An arginine on a helix of the p53 and DNA damage-regulated protein 1 from Mucoromycota is the landmark of this site. The starting antibody Fv meets it with a salt bridge, a backbone hydrogen bond and nonpolar packing. Every structure and effect on binding described here comes from computation rather than experiment.

Target: MDLASQLEQAFAERERIADEILTNKQAVIDYDRRRNSNREGLRQFKNLRSDKKAWINMGNMFVKLPVEDAKKHIEREQNELSEKIDTARATIKNKTQVLEKLEGKDRLKGFDLKAISSDDLYGIARK

Starting design: VH: QVQLVQSGAEVKKPGASVKVSCKAFGYTFTDYGIHWVRQAPGQGLEWVGWIDPLFDIINYAQKFQGRVTMTRDTSISTAYMELSRLRSDDTAVYYCARAVGYMGYLDIWGQGTMVTVSS VL: DIQMTQSPSSVSASVGDRVTIACRASESVSSYLNWYQQRPGKAPQLLIYAASNLQSGVPSRFSGSGSGTDFTLTINSLQPEDFATYYCQQSFFDPATFGGGTKLEIK

Co-folded model of the target and the binder:
Amino acid sequence: MDLASQLEQAFAERERIADEILTNKQAVIDYDRRRNSNREGLRQFKNLRSDKKAWINMGNMFVKLPVEDAKKHIEREQNELSEKIDTARATIKNKTQVLEKLEGKDRLKGFDLKAISSDDLYGIARK
Amino acid sequence: QVQLVQSGAEVKKPGASVKVSCKAFGYTFTDYGIHWVRQAPGQGLEWVGWIDPLFDIINYAQKFQGRVTMTRDTSISTAYMELSRLRSDDTAVYYCARAVGYMGYLDIWGQGTMVTVSS
Amino acid sequence: DIQMTQSPSSVSASVGDRVTIACRASESVSSYLNWYQQRPGKAPQLLIYAASNLQSGVPSRFSGSGSGTDFTLTINSLQPEDFATYYCQQSFFDPATFGGGTKLEIK
């Protein structure tokens, strides 16, 4: 494998990992927005009778449920979203460490590719 | 040693603003959320808000919406809370605290910053 | 907002006693219930997280239990350093709300 092909493979590998990091960063933002929307929905259910029906967002559609059932669904979803956020943050941390190790490996092969911090990865992924 | 060190006590007049800093030591600042909790003299703990320093995601208690701003500077591992249009009932000790997990428990607390609002 | 009710608001006890402090949430918070100790003039310190998990460095005489809406903190064989105010906090919903506190005083 010649030097140009090795550089192309190193860039492709870094770009793939950066894309995974960006995907997980966006997932955290989306999960947080969903959690906030759910919290607002729970506030609107305060003082409503448990047998009244309310529209709730089930992710891809609105469903009309009794308030009591809507509250139970939202409470379960809040726990699930918090766990998903924790998982996504762990993935971002691990993949950032992998990318930093790849920079060290590229230096050993004679490449001059710099380590990318999590702040730099956020900026790079937008470009 | 993991710790949060806050800025010193402040005395303010009604209508002024205060900005409290919280500097993290001994851990990766962006790995954990920072919560702000206040305690008026002789009273209990009141949650003010929270920031995720990695994403700059922020959530304020509704009571403080429009008066509080939470920011951070990741290059110096420091979180900030600014409270504007101060009133006498904002007199309290203001704590920053590190959260473990997104819906987290507060495992490390700063020493607190006394903010006194008096005419 | 989730209301957190602590009882009793204060308790007098002697060194060596067993004390139980209750915390009730107005809605289920699953197991996302934490306990803090605050000594006079000091910042709060975490004792127990997720209802029953003892924070590192906290003596084994402290224990927590409960899930859903009803939680307890138990201190077996009180020591002089345990005279403080204790707060529960739910961390399931935003805003993360605290109980009103339970002041533990020497008899």

Binder residues carry H: for the heavy chain or L: for the light chain, and target residues have no prefix. Numbering runs sequentially along each chain.

That arginine, R89, is surrounded by H:T30, H:D52 and H:L54. Nearby, H:F55 covers K25, V28 and I92, while H:Y102 reaches D32, R35, I85 and D86. The light chain faces R35, R39, E75 and N79. Each mutant is made from, and compared with, the best design so far, called the parent.

## Mutant 1

Q: How is binding affected by H:D52N with H:M103P?

A: Negatively, by prediction. In the parent, H:D52 forms a salt bridge with R89 and H:M103 rests on S82. Asparagine removes the charge and proline restricts the CDR-H3 backbone. Either could hurt, but the mutant cannot be placed reliably on the target.

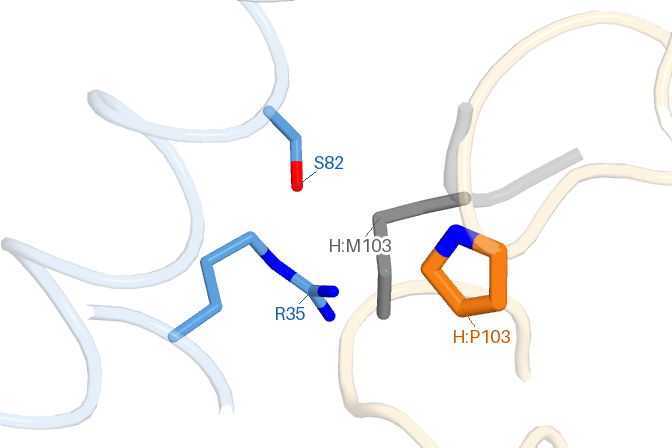
H:M103P is overlaid on the parent's pose near R35 and S82, with the old side chain gray, the new one orange and target residues blue. The close-ups each come from a single predicted structure, whose polar contacts are dashed; the text follows the consensus of the predictions, so the two can differ.

## Mutant 2

Q: Does H:L54Y with H:F55W tend to improve or spoil binding?

A: It tends to spoil predicted binding. H:L54 lies against R89, and H:F55 against K25, V28 and I92. Both swaps add bulk, perhaps more than this surface accommodates, though the new contacts are uncertain.

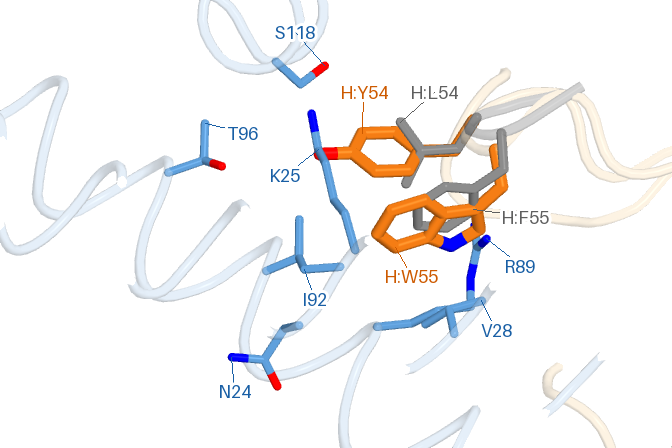
H:L54Y and H:F55W are overlaid on the parent's pose near K25, V28, R89 and I92.

## Mutant 3

Q: Would H:L54R with H:I57R strengthen the binder's grip?

A: No, the modelled grip weakens. H:L54 touches R89 and H:I57 touches D32. An arginine might pair with D32, but added positive charge near K25 and R89 could be repelled. No dependable pose is available to check this.

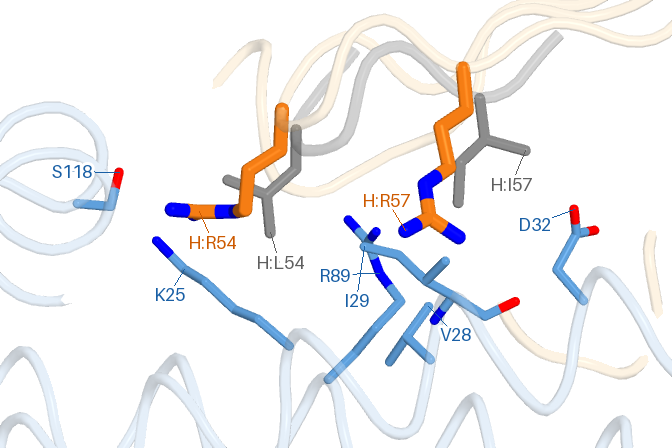
H:L54R and H:I57R are overlaid on the parent's pose near K25, D32 and R89.

## Mutant 4

Q: Is H:Y102F with L:D94N likely to strengthen binding?

A: No, it is predicted to weaken it. Phenylalanine lacks the hydroxyl that H:Y102 offers D32, and asparagine lacks the charge that pairs L:D94 with R35. Shapes change little, so lost polar interactions are a plausible cause, although the mutant's placement is unresolved.

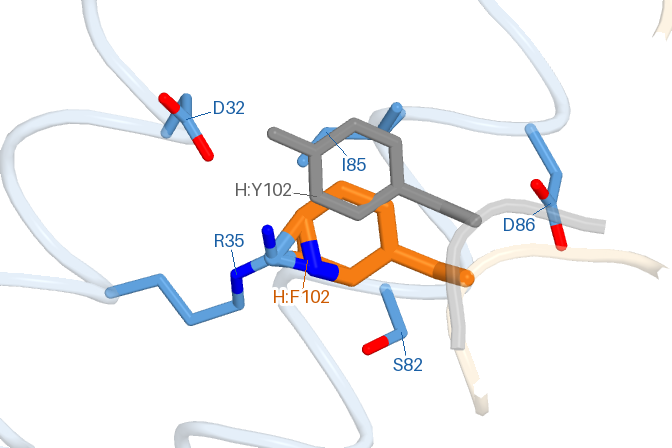
H:Y102F is shown with D32, R35, I85 and D86.

## Mutant 5

Q: In what direction, if any, would L:Y32N with L:D94Y move binding?

A: Sharply upward in the prediction, and this mutant becomes the parent. L:Y32 only grazes N79 and E83, and L:N32 grazes N79. L:Y94 gives up the aspartate's salt bridge to R35 and its packing against R39, and merely brushes R43.

Those contacts do not explain the gain, but changes elsewhere may. L:E27 leaves the like-charged E75 for a salt bridge with R39, while L:S28 hydrogen bonds to E75 and L:S30 settles against it. H:N59 loses its hydrogen bond to R39, and H:M103 eases off S82. The light chain seems better seated, though neither swap can be credited alone.

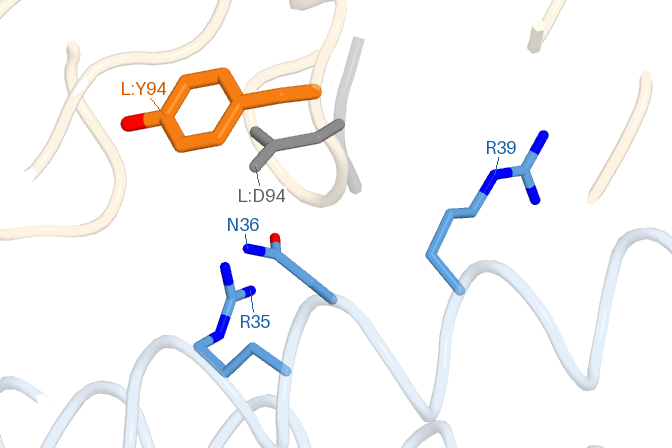
L:D94Y is shown with R35, N36 and R39.

## Mutant 6

Q: How is binding affected by H:L54T with H:Y102D?

A: Very negatively, as computed. Threonine offers R89 less nonpolar surface than leucine does. Aspartate removes the ring lying against D32, R35 and I85, and brings negative charge near D32 and D86. Repulsion is plausible, but no clear bound arrangement emerges.

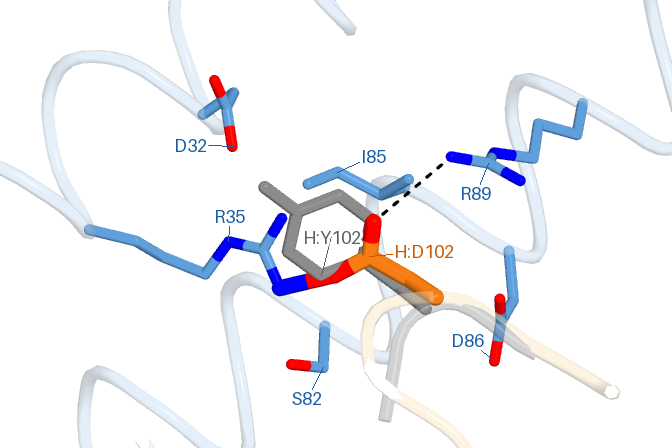
H:Y102D is shown with D32, R35, I85 and D86.

## Mutant 7

Q: Does H:L54E with L:F93M tend to improve or spoil binding?

A: It tends to spoil it in the model. Despite its complementary charge, H:E54 only skims K25 and R89, losing leucine's packing. L:M93 keeps phenylalanine's contacts with R39 and L42 but misses Q78. Elsewhere, H:D31 loses its backbone hydrogen bond to R89, H:F55 leaves I92, and L:E27 loses its bridge to R39, suggesting a general loosening.

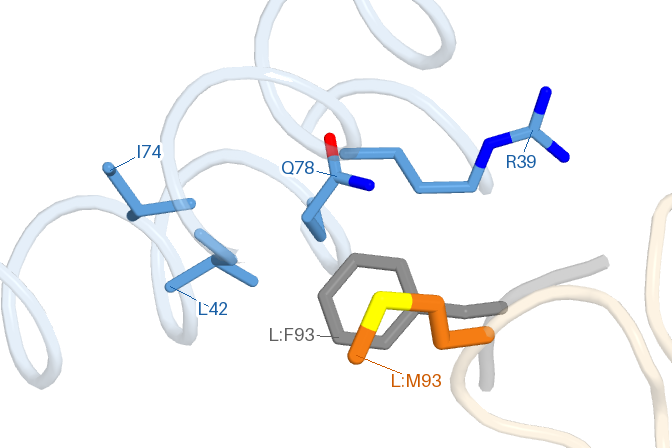
L:F93M is shown with R39, L42, I74 and Q78.

## Mutant 8

Q: Would H:L54F with L:F93A strengthen the grip?

A: No, the predicted grip is much weaker. H:F54 trades R89 for K25, I92 and Y122. L:A93 still touches R39 but cannot reach L42 or Q78. The new heavy-chain contacts apparently fail to repay these losses.

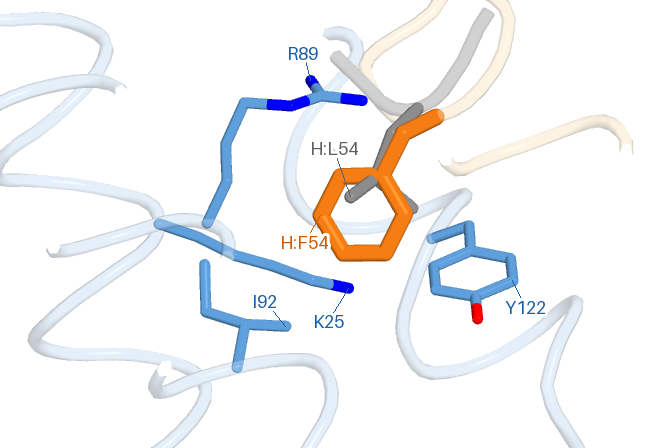
H:L54F is shown with K25, R89, I92 and Y122.

## Mutant 9

Q: Is H:D52Y with L:S30Y likely to strengthen binding?

A: No, it is expected to weaken it greatly. H:D52 pairs with R89, while L:S30 sits against E75 and hydrogen bonds to N79. Large rings may crowd these close polar contacts, though where they would lie is uncertain.

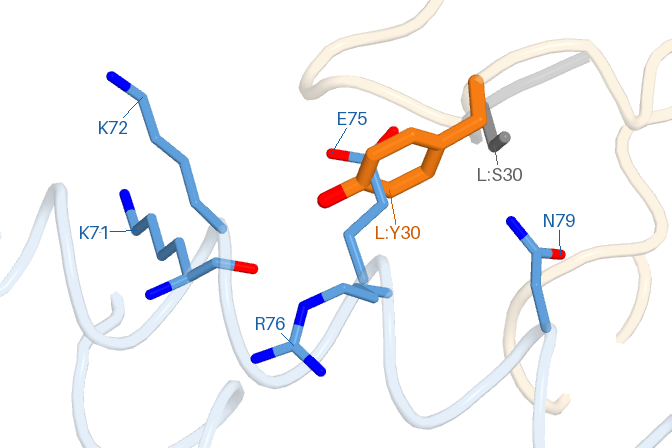
L:S30Y is overlaid on the parent's pose near E75, R76 and N79.

## Mutant 10

Q: In what direction, if any, would H:L54I with H:M103G move binding?

A: Steeply downward, by prediction. H:I54 keeps leucine's contact with R89 and adds Y122. H:M103 only brushes S82, and glycine makes no lasting contact. Its neighbor H:Y102, however, loses both its hydrogen bond and its packing with D32 and leans on R89, while L:E27 loses its bridge to R39. Glycine may loosen the loop that positions the tyrosine, though isoleucine could also contribute.

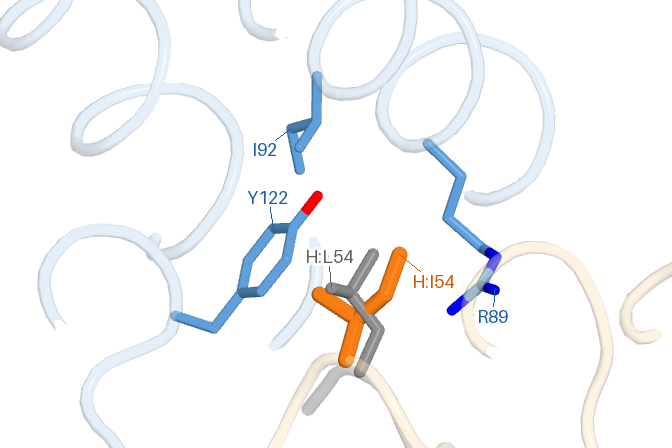
H:L54I is shown with R89, I92 and Y122.

## Mutant 11

Q: How is binding affected by H:L54H with H:F55A?

A: Very negatively in the model. The parent's leucine and phenylalanine together cover K25, V28, R89 and I92. Histidine is more polar and alanine far smaller, so nonpolar coverage probably shrinks. The mutant has no trustworthy pose to confirm it.

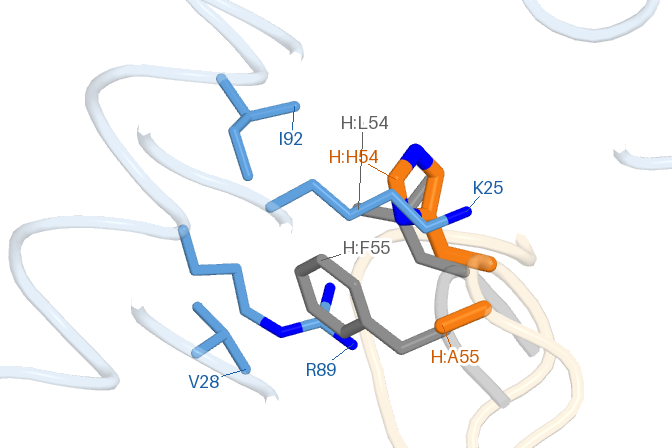
H:L54H and H:F55A are overlaid on the parent's pose near K25, V28, R89 and I92.

## Mutant 12

Q: Does H:Y32L with H:Y102R tend to improve or spoil binding?

A: It tends to spoil predicted binding badly. H:Y32 hardly reaches R89, whereas H:Y102 is closely engaged with D32, R35, I85 and D86. Arginine could suit the acids, but it lacks the ring and might repel R35. The new contacts remain unknown.

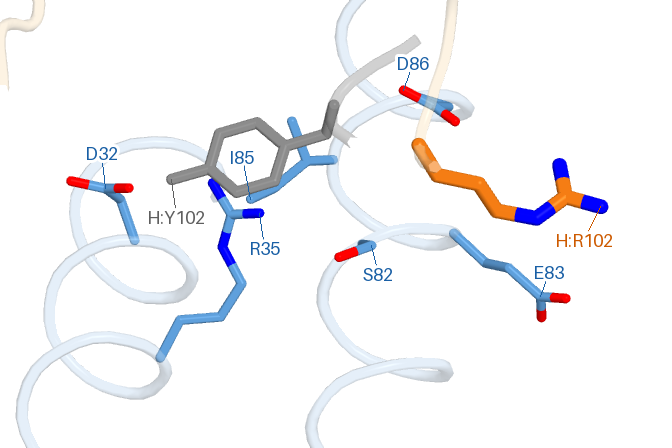
H:Y102R is shown with D32, R35, I85 and D86.

## Mutant 13

Q: Would L:F92I with L:Y94P strengthen the grip?

A: No, the computed grip weakens greatly. L:F92 lies against E75 and Q78 and makes a backbone hydrogen bond to R35, while L:Y94 just grazes R43. A branched side chain and a proline might reshape CDR-L3, but the model settles on no clear placement.

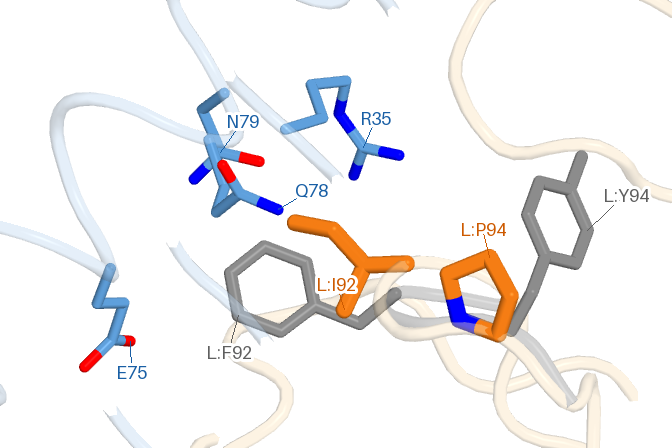
L:F92I and L:Y94P are overlaid on the parent's pose near R35, E75, Q78 and N79.

## Mutant 14

Q: Is H:Y32D with H:Y102N likely to strengthen binding?

A: No, it is predicted to weaken it severely. H:D32 skims R89 as the tyrosine does, forming no salt bridge. H:N102 keeps I85 and the backbone hydrogen bond to D86 but loses D32 and R35, probably because it is too short. Although L:Y94 gains packing against R39, L:E27 loses its bridge to R39, L:S30 its contact with E75, and L:F92 its hydrogen bond to R35.

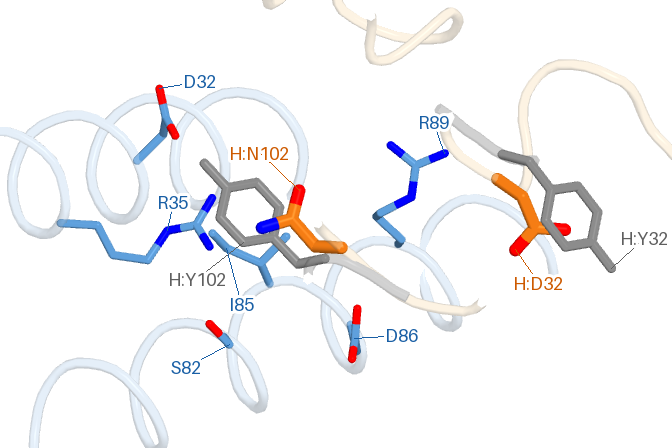
H:Y32D and H:Y102N are shown with D32, R35, I85, D86 and R89.

## Mutant 15

Q: In what direction, if any, would H:D52L with H:F55W move binding?

A: Far downward, as modelled. Leucine cannot replace the salt bridge from H:D52 to R89, and tryptophan may overfill phenylalanine's place by V28 and I92. Both explanations are tentative without a reliable structure.

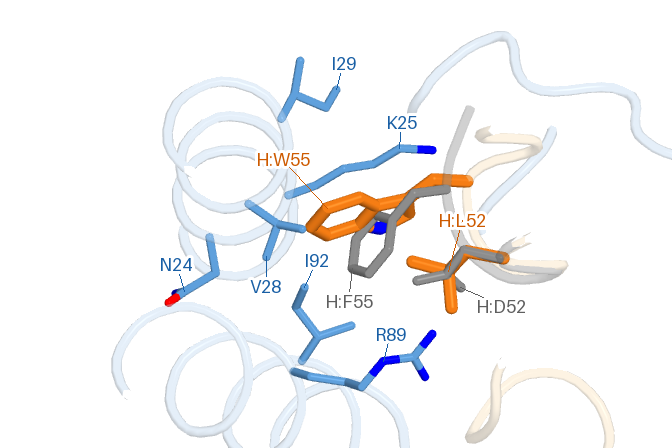
H:D52L and H:F55W are overlaid on the parent's pose near K25, V28, R89 and I92.

## Mutant 16

Q: How is binding affected by H:I57R with H:Y102W?

A: Very negatively, by prediction. H:I57 and H:Y102 both rest against D32. Tryptophan stays aromatic but is larger and lacks the hydroxyl, while arginine adds length and charge. Crowding around D32 is possible, though the bound arrangement is unclear.

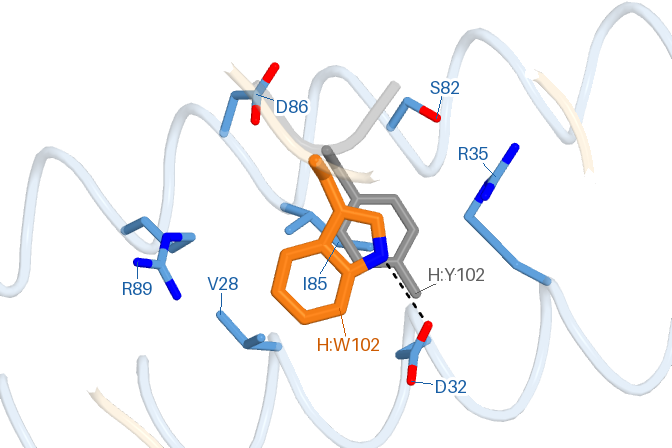
H:Y102W is shown with D32, R35, I85 and D86.

## Mutant 17

Q: Does H:F55L with L:Y94D tend to improve or spoil binding?

A: It tends to improve predicted binding, and both swaps are kept. H:L55 retains K25 and V28 while releasing R89 and I92, and H:L54 now covers I92. Where L:Y94 only brushes R43, L:D94 restores the salt bridge to R35 and makes a backbone hydrogen bond to R39. L:E27 moves its salt bridge from R39 to K71 and rests against L42. Better charge pairing and a more compact fit may both help, but their shares cannot be separated.

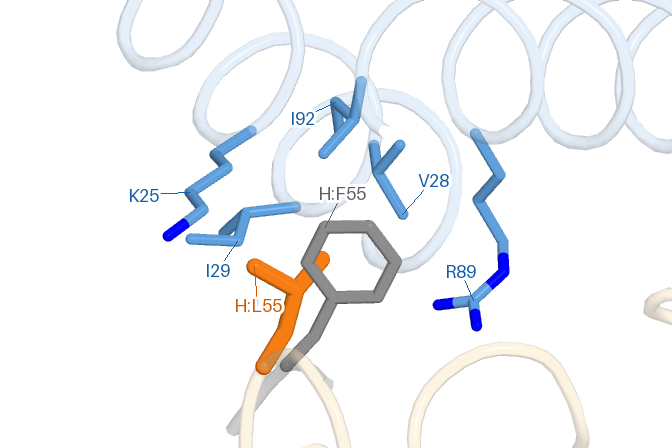
H:F55L is shown with K25, V28, R89 and I92.

## What the target wants

Mutant 17 is the best design overall, predicted to bind far better than the start, with moderate confidence in its modelled interface. It differs from the start only by H:F55L and L:Y32N, so the overall gain does not require L:Y94.

Final design: VH: QVQLVQSGAEVKKPGASVKVSCKAFGYTFTDYGIHWVRQAPGQGLEWVGWIDPLLDIINYAQKFQGRVTMTRDTSISTAYMELSRLRSDDTAVYYCARAVGYMGYLDIWGQGTMVTVSS VL: DIQMTQSPSSVSASVGDRVTIACRASESVSSNLNWYQQRPGKAPQLLIYAASNLQSGVPSRFSGSGSGTDFTLTINSLQPEDFATYYCQQSFFDPATFGGGTKLEIK

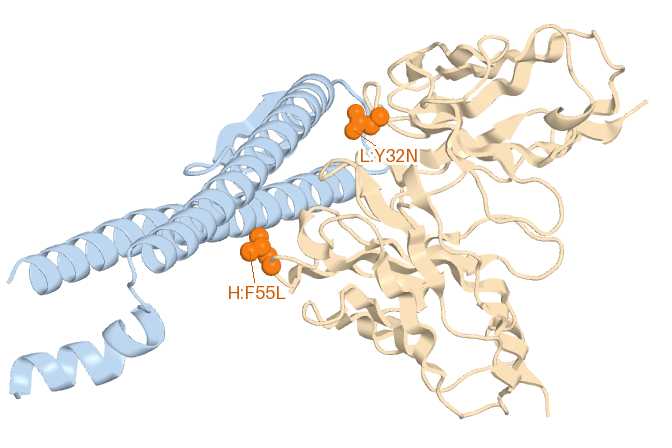
The final complex shows the target in pale blue and the binder in pale orange, with H:F55L and L:Y32N as orange spheres.

On the heavy chain, the predictions favor acids facing the target's bases, with H:D52 at R89 and H:D31 at K93. They favor medium-sized nonpolar side chains beside these, H:L54, H:L55 and H:I57, which suit V28, I29, I92 and the hydrocarbon stems of K25 and R89. H:Y102 supplies both a ring for R35 and I85 and a hydroxyl for D32, and every mutant replacing it fares worse.

On the light chain, they favor the aromatic L:F92 and L:F93 against the helical surface around L42, E75 and Q78. Small polar residues, L:S28, L:S30 and L:N32, suit the area near E75 and N79. The acids L:D94 and L:E27 pair with R35 and K71.

The predictions argue against removing the acid beside R89, adding bulk or charge at H:L54, H:L55 and H:I57, shrinking the light-chain phenylalanines, or putting proline or glycine at the CDR3 positions tried. Because every mutant carries paired swaps, these preferences are inferences about individual positions.